The target was a PaaI family thioesterase from Bacillales, with this sequence: MKTDTDYLDWLKDHFESSPYWKTLGISFHSLEKGDVCVKLVVTEKVKNINNTLHGGAIVSLLDVAISSTLRSLQPELVTTVSLTTNFINPAKLGKTVYATANVVSSKSRIQYVESEVLDEDGLIIANAVGVFSLIKKKD

The starting design was an 84-residue helical minibinder: DEEELRAYGRELGERARAFVRRAPRMNLAELRIAMKILRRYAERYREATAGHPRLRRFAERILRRLERAYRRLDREVRARRARR

The site was a patch of target strands carrying His29, Glu32, Asp35, Tyr98, Thr100 and Glu116, beside an acidic loop running from Glu120 to Gly122. The binder laid its second helix across it. All structures and binding changes here were computed, and none was measured.

## Variant 1

The first variant changed Arg15 to Lys, Asn27 to Phe and Glu30 to Asp, and it seemed, in the model, to hurt binding badly. Arg15 had formed a salt bridge with target Glu32, Asn27 had hydrogen-bonded to target Tyr98, and Glu30 had rested on target His29 and Tyr98. The variant could not be placed reliably, so no single change could be blamed.

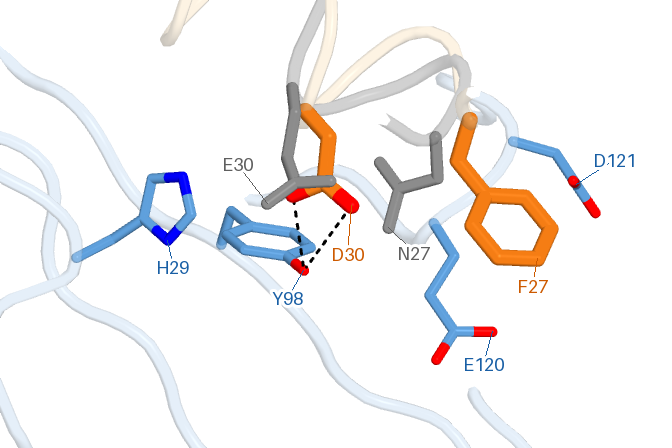
Glu30 to Asp and Asn27 to Phe near target His29, Tyr98, Glu120 and Asp121, with old side chains gray, new ones orange and target residues blue. Dashes in these pictures mark polar contacts in a single prediction; the discussion ignores those that don't recur across predictions.

## Variant 2

Under Glu30 to Asp, Arg32 to Ala and Arg40 to Leu, predicted affinity moved sharply downward. Arg32 had hydrogen-bonded to the backbone of target Gly122, and Arg40 had paired with target Asp35. Neither new side chain could do the same, but with no dependable pose the cause stayed open.

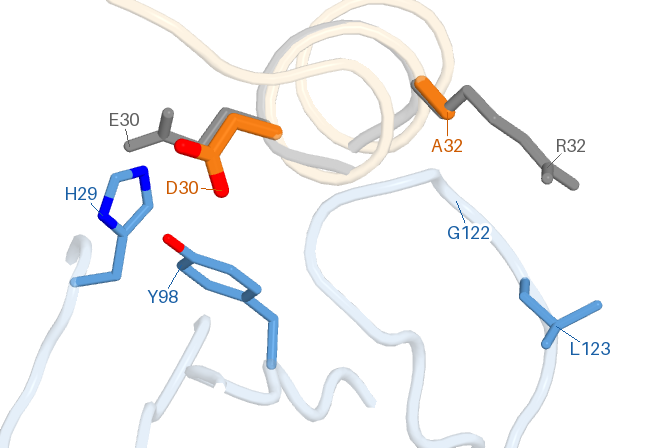
Glu30 to Asp and Arg32 to Ala, laid onto the earlier pose near target His29, Tyr98 and Gly122.

## Variant 3

With Asn27 to Gln introduced, predicted affinity fell steeply. Asn27, in the loop before the second helix, had touched target Glu120 as well as bonding to Tyr98. Gln kept the amide and added just one carbon, yet the pose became uncertain, suggesting that exact reach mattered here.

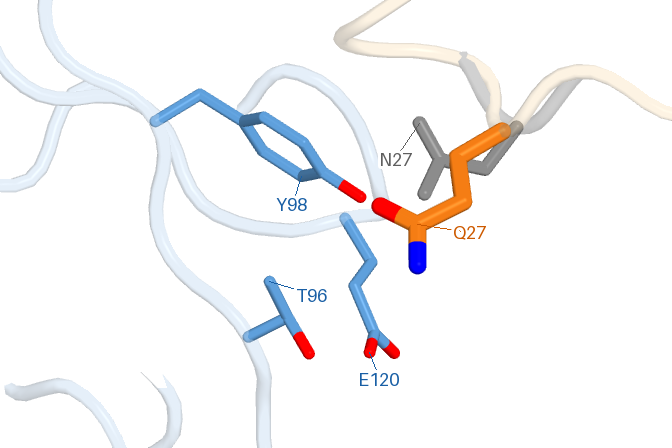
Asn27 to Gln, laid onto the earlier pose near target Thr96, Tyr98 and Glu120.

## Variant 4

In this binder, Ala29 to Asn with Glu30 to Gln reduced predicted binding. Ala29 had nestled against target Tyr98 and Glu120, its backbone hydrogen-bonded to that of Glu120. No trustworthy pose emerged. Crowding at position 29 or the lost charge at 30 might have been responsible.

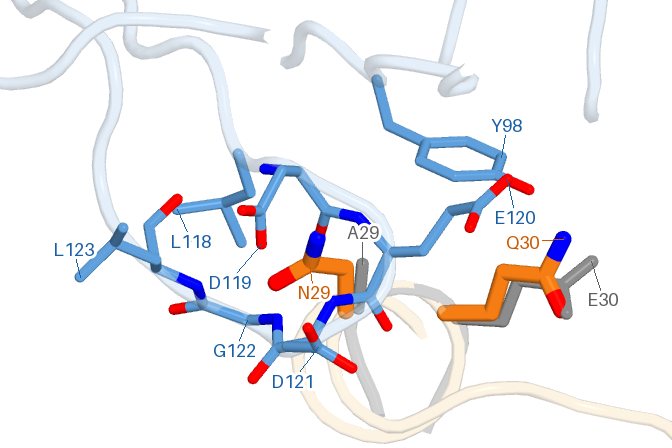
Ala29 to Asn and Glu30 to Gln, laid onto the earlier pose near target Tyr98 and the Leu118 to Leu123 stretch.

## Variant 5

The verdict on Arg81 to Leu was improved predicted binding. Neither residue at this third-helix position kept steady contact with the target, so the contacts did not explain the gain. This variant became the running best.

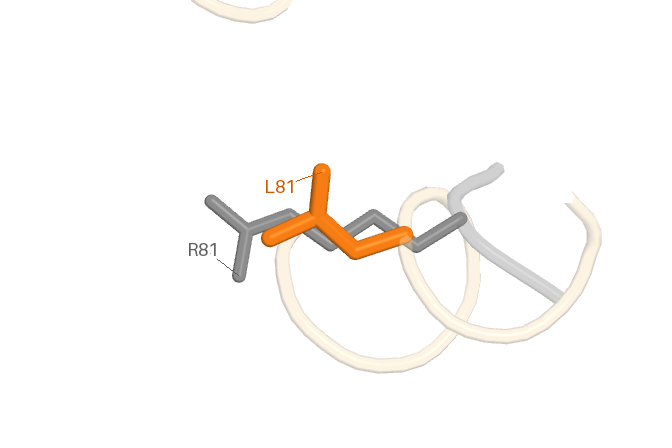
Arg81 to Leu, with no target residue close enough to draw.

## Variant 6

When it came to Glu11 to Tyr with Leu28 to Tyr, modelled binding got much worse. Glu11, in the first helix, had made no lasting target contact. Leu28 had leaned on target Asp121 and shared a backbone hydrogen bond with Glu120. That made it the likelier suspect, though the model could not settle on a pose.

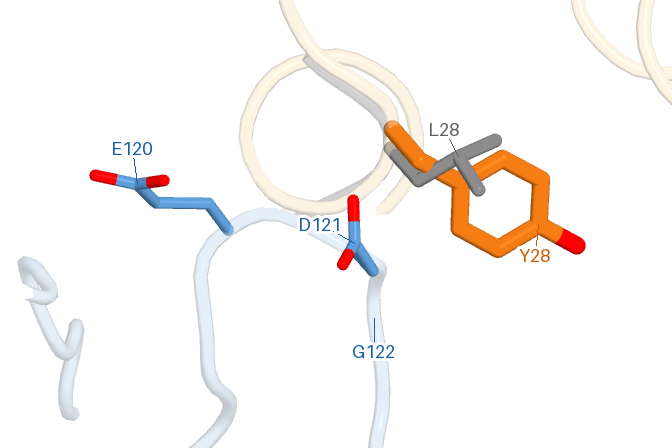
Leu28 to Tyr beside target Glu120, Asp121 and Gly122.

## Variant 7

Phe19 to Arg with Tyr41 to Gln seemed, in the model, to help binding. Phe19 had no stable hold on the target, whereas Arg19 reached from the first helix to form a salt bridge with target Glu32. Tyr41 had bonded to and pressed against Glu32, while Gln41 hydrogen-bonded to both Glu32 and Asp35.

Binder Arg44 lost its bond to the backbone of target Gly34. Still, an added positive charge and an amide donor plausibly suited these two carboxylates, and both changes entered the running best.

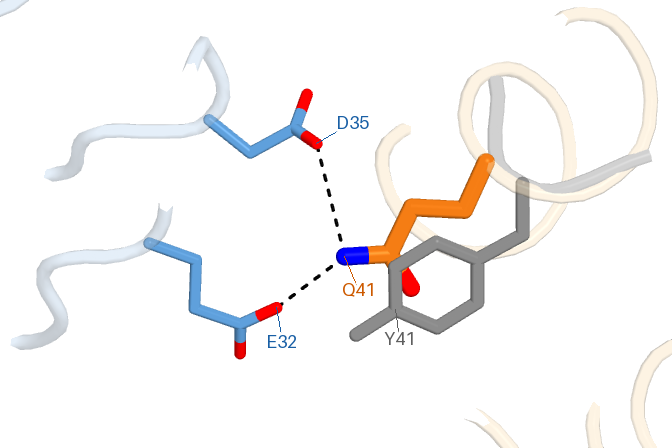
Tyr41 to Gln beside target Glu32 and Asp35.

## Variant 8

Under Glu30 to Thr, predicted affinity moved downward. In the running best, Glu30 hydrogen-bonded to target His29. Thr still touched His29 and Tyr98 but lacked that bond, probably being too short. Binder Ala29 also lost contact with target Leu118, and Lys36 lost its hydrogen bond to target Thr100, hinting at a small shift of the helix.

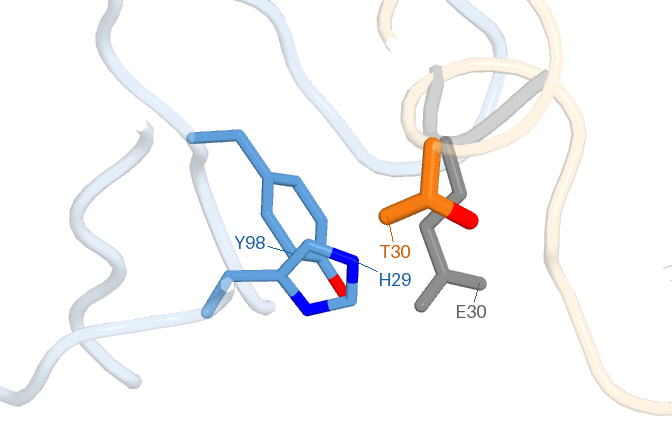
Glu30 to Thr beside target His29 and Tyr98.

## Variant 9

With Leu28 to Tyr and Ile37 to Asn introduced, computed affinity fell a long way. Tyr28 kept Leu's contacts with target Glu120 and Asp121, and Asn37 lay against target Asp35 as Ile had. The contacts therefore left the drop unexplained.

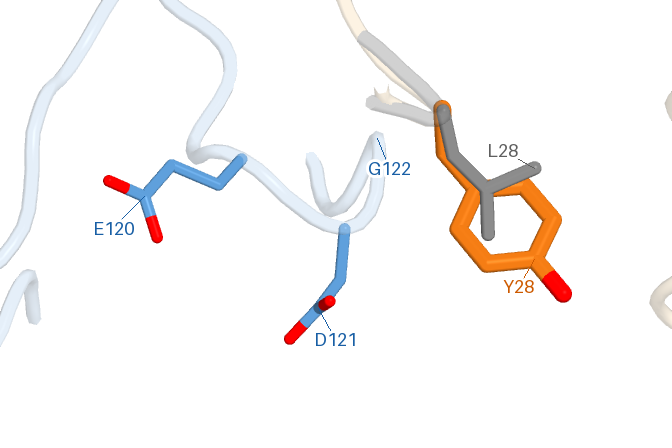
Leu28 to Tyr next to target Glu120, Asp121 and Gly122.

## Variant 10

Together, Gly13 to Ala, Ala18 to Asp and Arg32 to Leu boosted predicted binding. Positions 13 and 18 had no steady target contact before or after. Arg32 by now only grazed target Gly122, as did Leu. Ala favors helices more than Gly does and may have steadied the first helix, but no change could be credited alone. All three joined the running best.

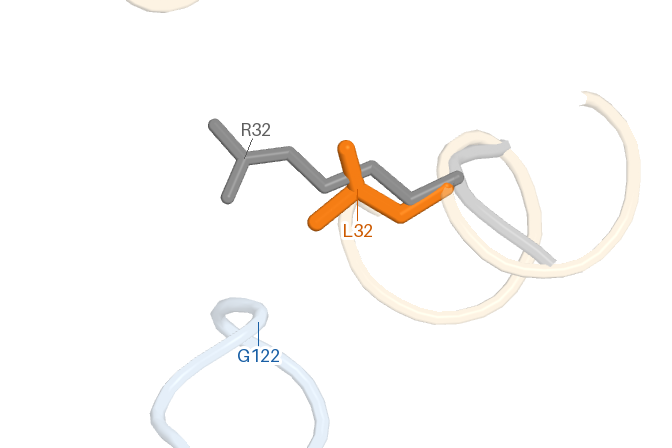
Arg32 to Leu near target Gly122.

## Variant 11

The verdict on Arg19 to Phe with Leu28 to Tyr was greatly reduced predicted binding. Restoring Phe removed a salt bridge to target Glu32, and binder Gln41 lost its bond to Glu32 too, although Arg40 gained a salt bridge with target Asp35. Tyr28 again kept Leu's contacts. The weaker grip on Glu32 probably contributed, but Tyr28 had now appeared in three large losses, always with another change.

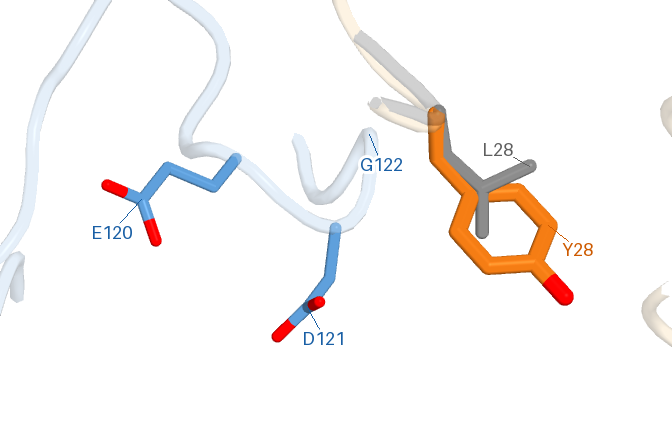
Leu28 to Tyr alongside target Glu120, Asp121 and Gly122.

## Variant 12

As for Ala29 to Ser with Arg40 to Gln, modelled binding got far worse. Ser29 added hydrogen bonds to the backbone of target Asp119 and Gly122, and touched Leu118 in place of Tyr98. Gln40 hydrogen-bonded to target Asn102, where Arg had simply rested, and binder Glu30 gained a bond to Tyr98.

More hydrogen bonds thus did not mean a better design. Burying a hydroxyl may have been costly, as may removing a positive charge near an acidic surface.

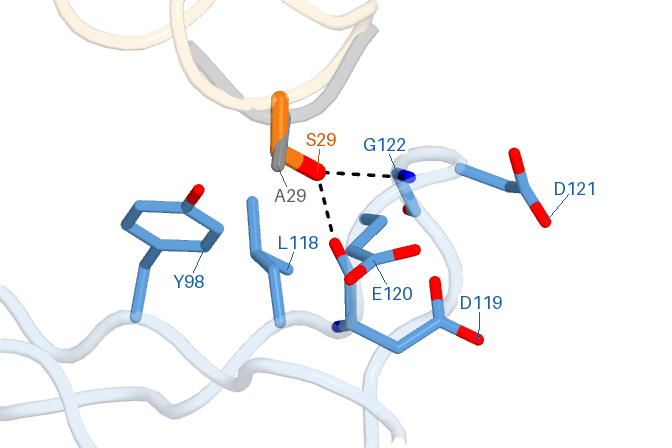
Ala29 to Ser among target Tyr98 and the Leu118 to Gly122 stretch.

## Variant 13

Tyr8 to Thr, Ala29 to Ser and Lys36 to Gly seemed, in the model, to hurt binding severely. Position 8 had no regular target contact either way, and Ser29 again traded Tyr98 for bonds to the target backbone. Lys36 had hydrogen-bonded to target Thr100 and formed a salt bridge with Glu116. Gly offered neither and may have loosened the helix, since binder Arg40 also let go of target Asn102, and Gln41 of Asp35.

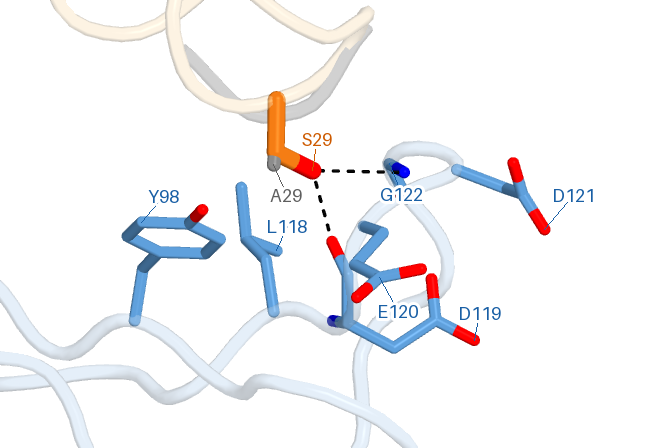
Ala29 to Ser near target Tyr98, Asp119, Glu120 and Gly122.

## Variant 14

Under Ala29 to Ile and Ile37 to Ser, predicted affinity moved far downward, and no credible pose remained. Branched Ile may not have fitted where Ala met target Tyr98 and Glu120, while Ser offered less surface to set against target Asp35.

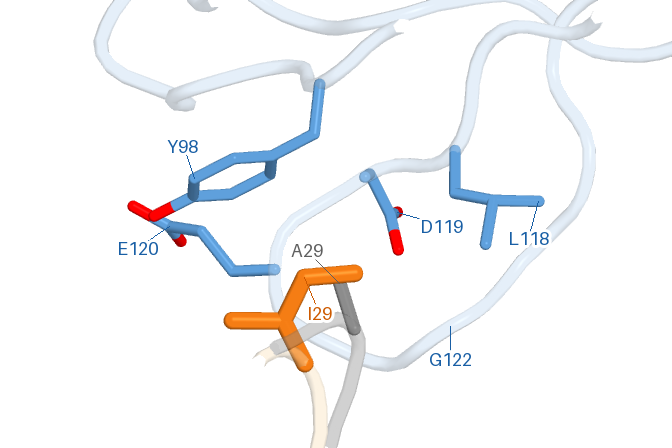
Ala29 to Ile near target Tyr98, Leu118 and Glu120.

## Variant 15

With Asn27 to Pro and Gln41 to Trp introduced, predicted affinity fell heavily, and the binder's placement became uncertain. Pro could not reproduce Asn's hydrogen bond to target Tyr98, and bulky Trp seemed unlikely to bridge target Glu32 and Asp35 as Gln had.

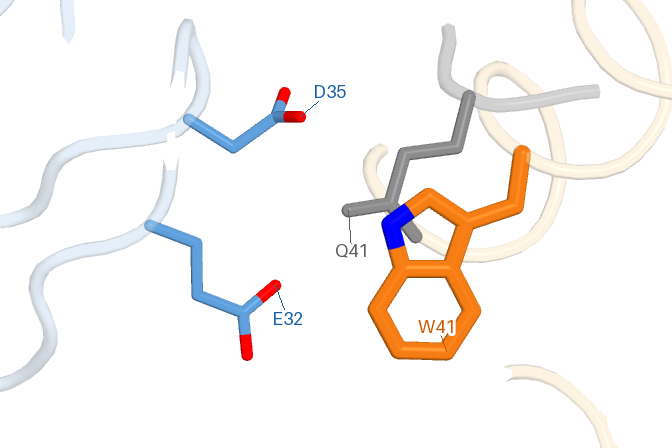
Gln41 to Trp beside target Glu32 and Asp35.

## Variant 16

In this binder, Arg57 to Gly did not appreciably alter predicted binding. Neither residue, in the third helix, held any steady contact with the target. The change was not kept.

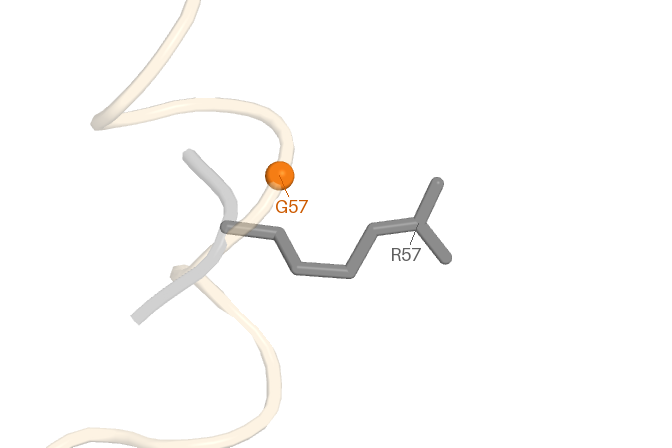
Arg57 to Gly, with no target residue near enough to draw.

## The overall best

The best design was variant 10, which carried Gly13 to Ala, Ala18 to Asp, Phe19 to Arg, Arg32 to Leu, Tyr41 to Gln and Arg81 to Leu. Its interface was confidently modelled, and its predicted binding far exceeded that of the start.

Its sequence was: DEEELRAYGRELAERARDRVRRAPRMNLAELLIAMKILRRQAERYREATAGHPRLRRFAERILRRLERAYRRLDREVRARLARR

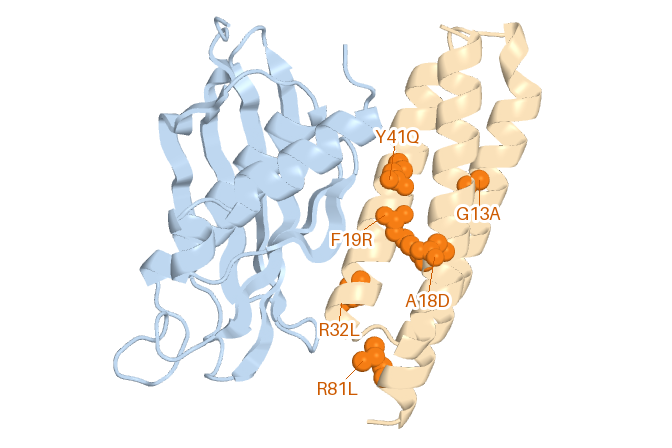
The final complex, with the target pale blue, the binder pale orange and side chains that differ from the start as orange spheres.

## What this target wanted

The predictions favored a close fit around target Tyr98 and the Glu120 loop. On the binder, that meant the short amide of Asn27, Leu28 and small nonpolar Ala29 with their backbone bonds to Glu120, and Glu30, long enough to bond with target His29. Binder Ile33 and Ile37 supplied packing, although Ile33 was never varied.

They also favored positive charges and hydrogen-bond donors facing the target's acids: Arg15 and Arg19 at Glu32, Gln41 between Glu32 and Asp35, Lys36 at Glu116, Arg44 at Asp35 and Arg84 at Asp121.

The predictions argued against lengthening Asn27 or shortening Glu30, each tested alone. Less certainly, because other changes came along, they disfavored Tyr at 28, anything larger or more polar at 29, polar residues at 37, and giving up Lys36 or Arg40. Some predicted gains came with no new contact at the changed positions, so the rest of the binder deserved attention too.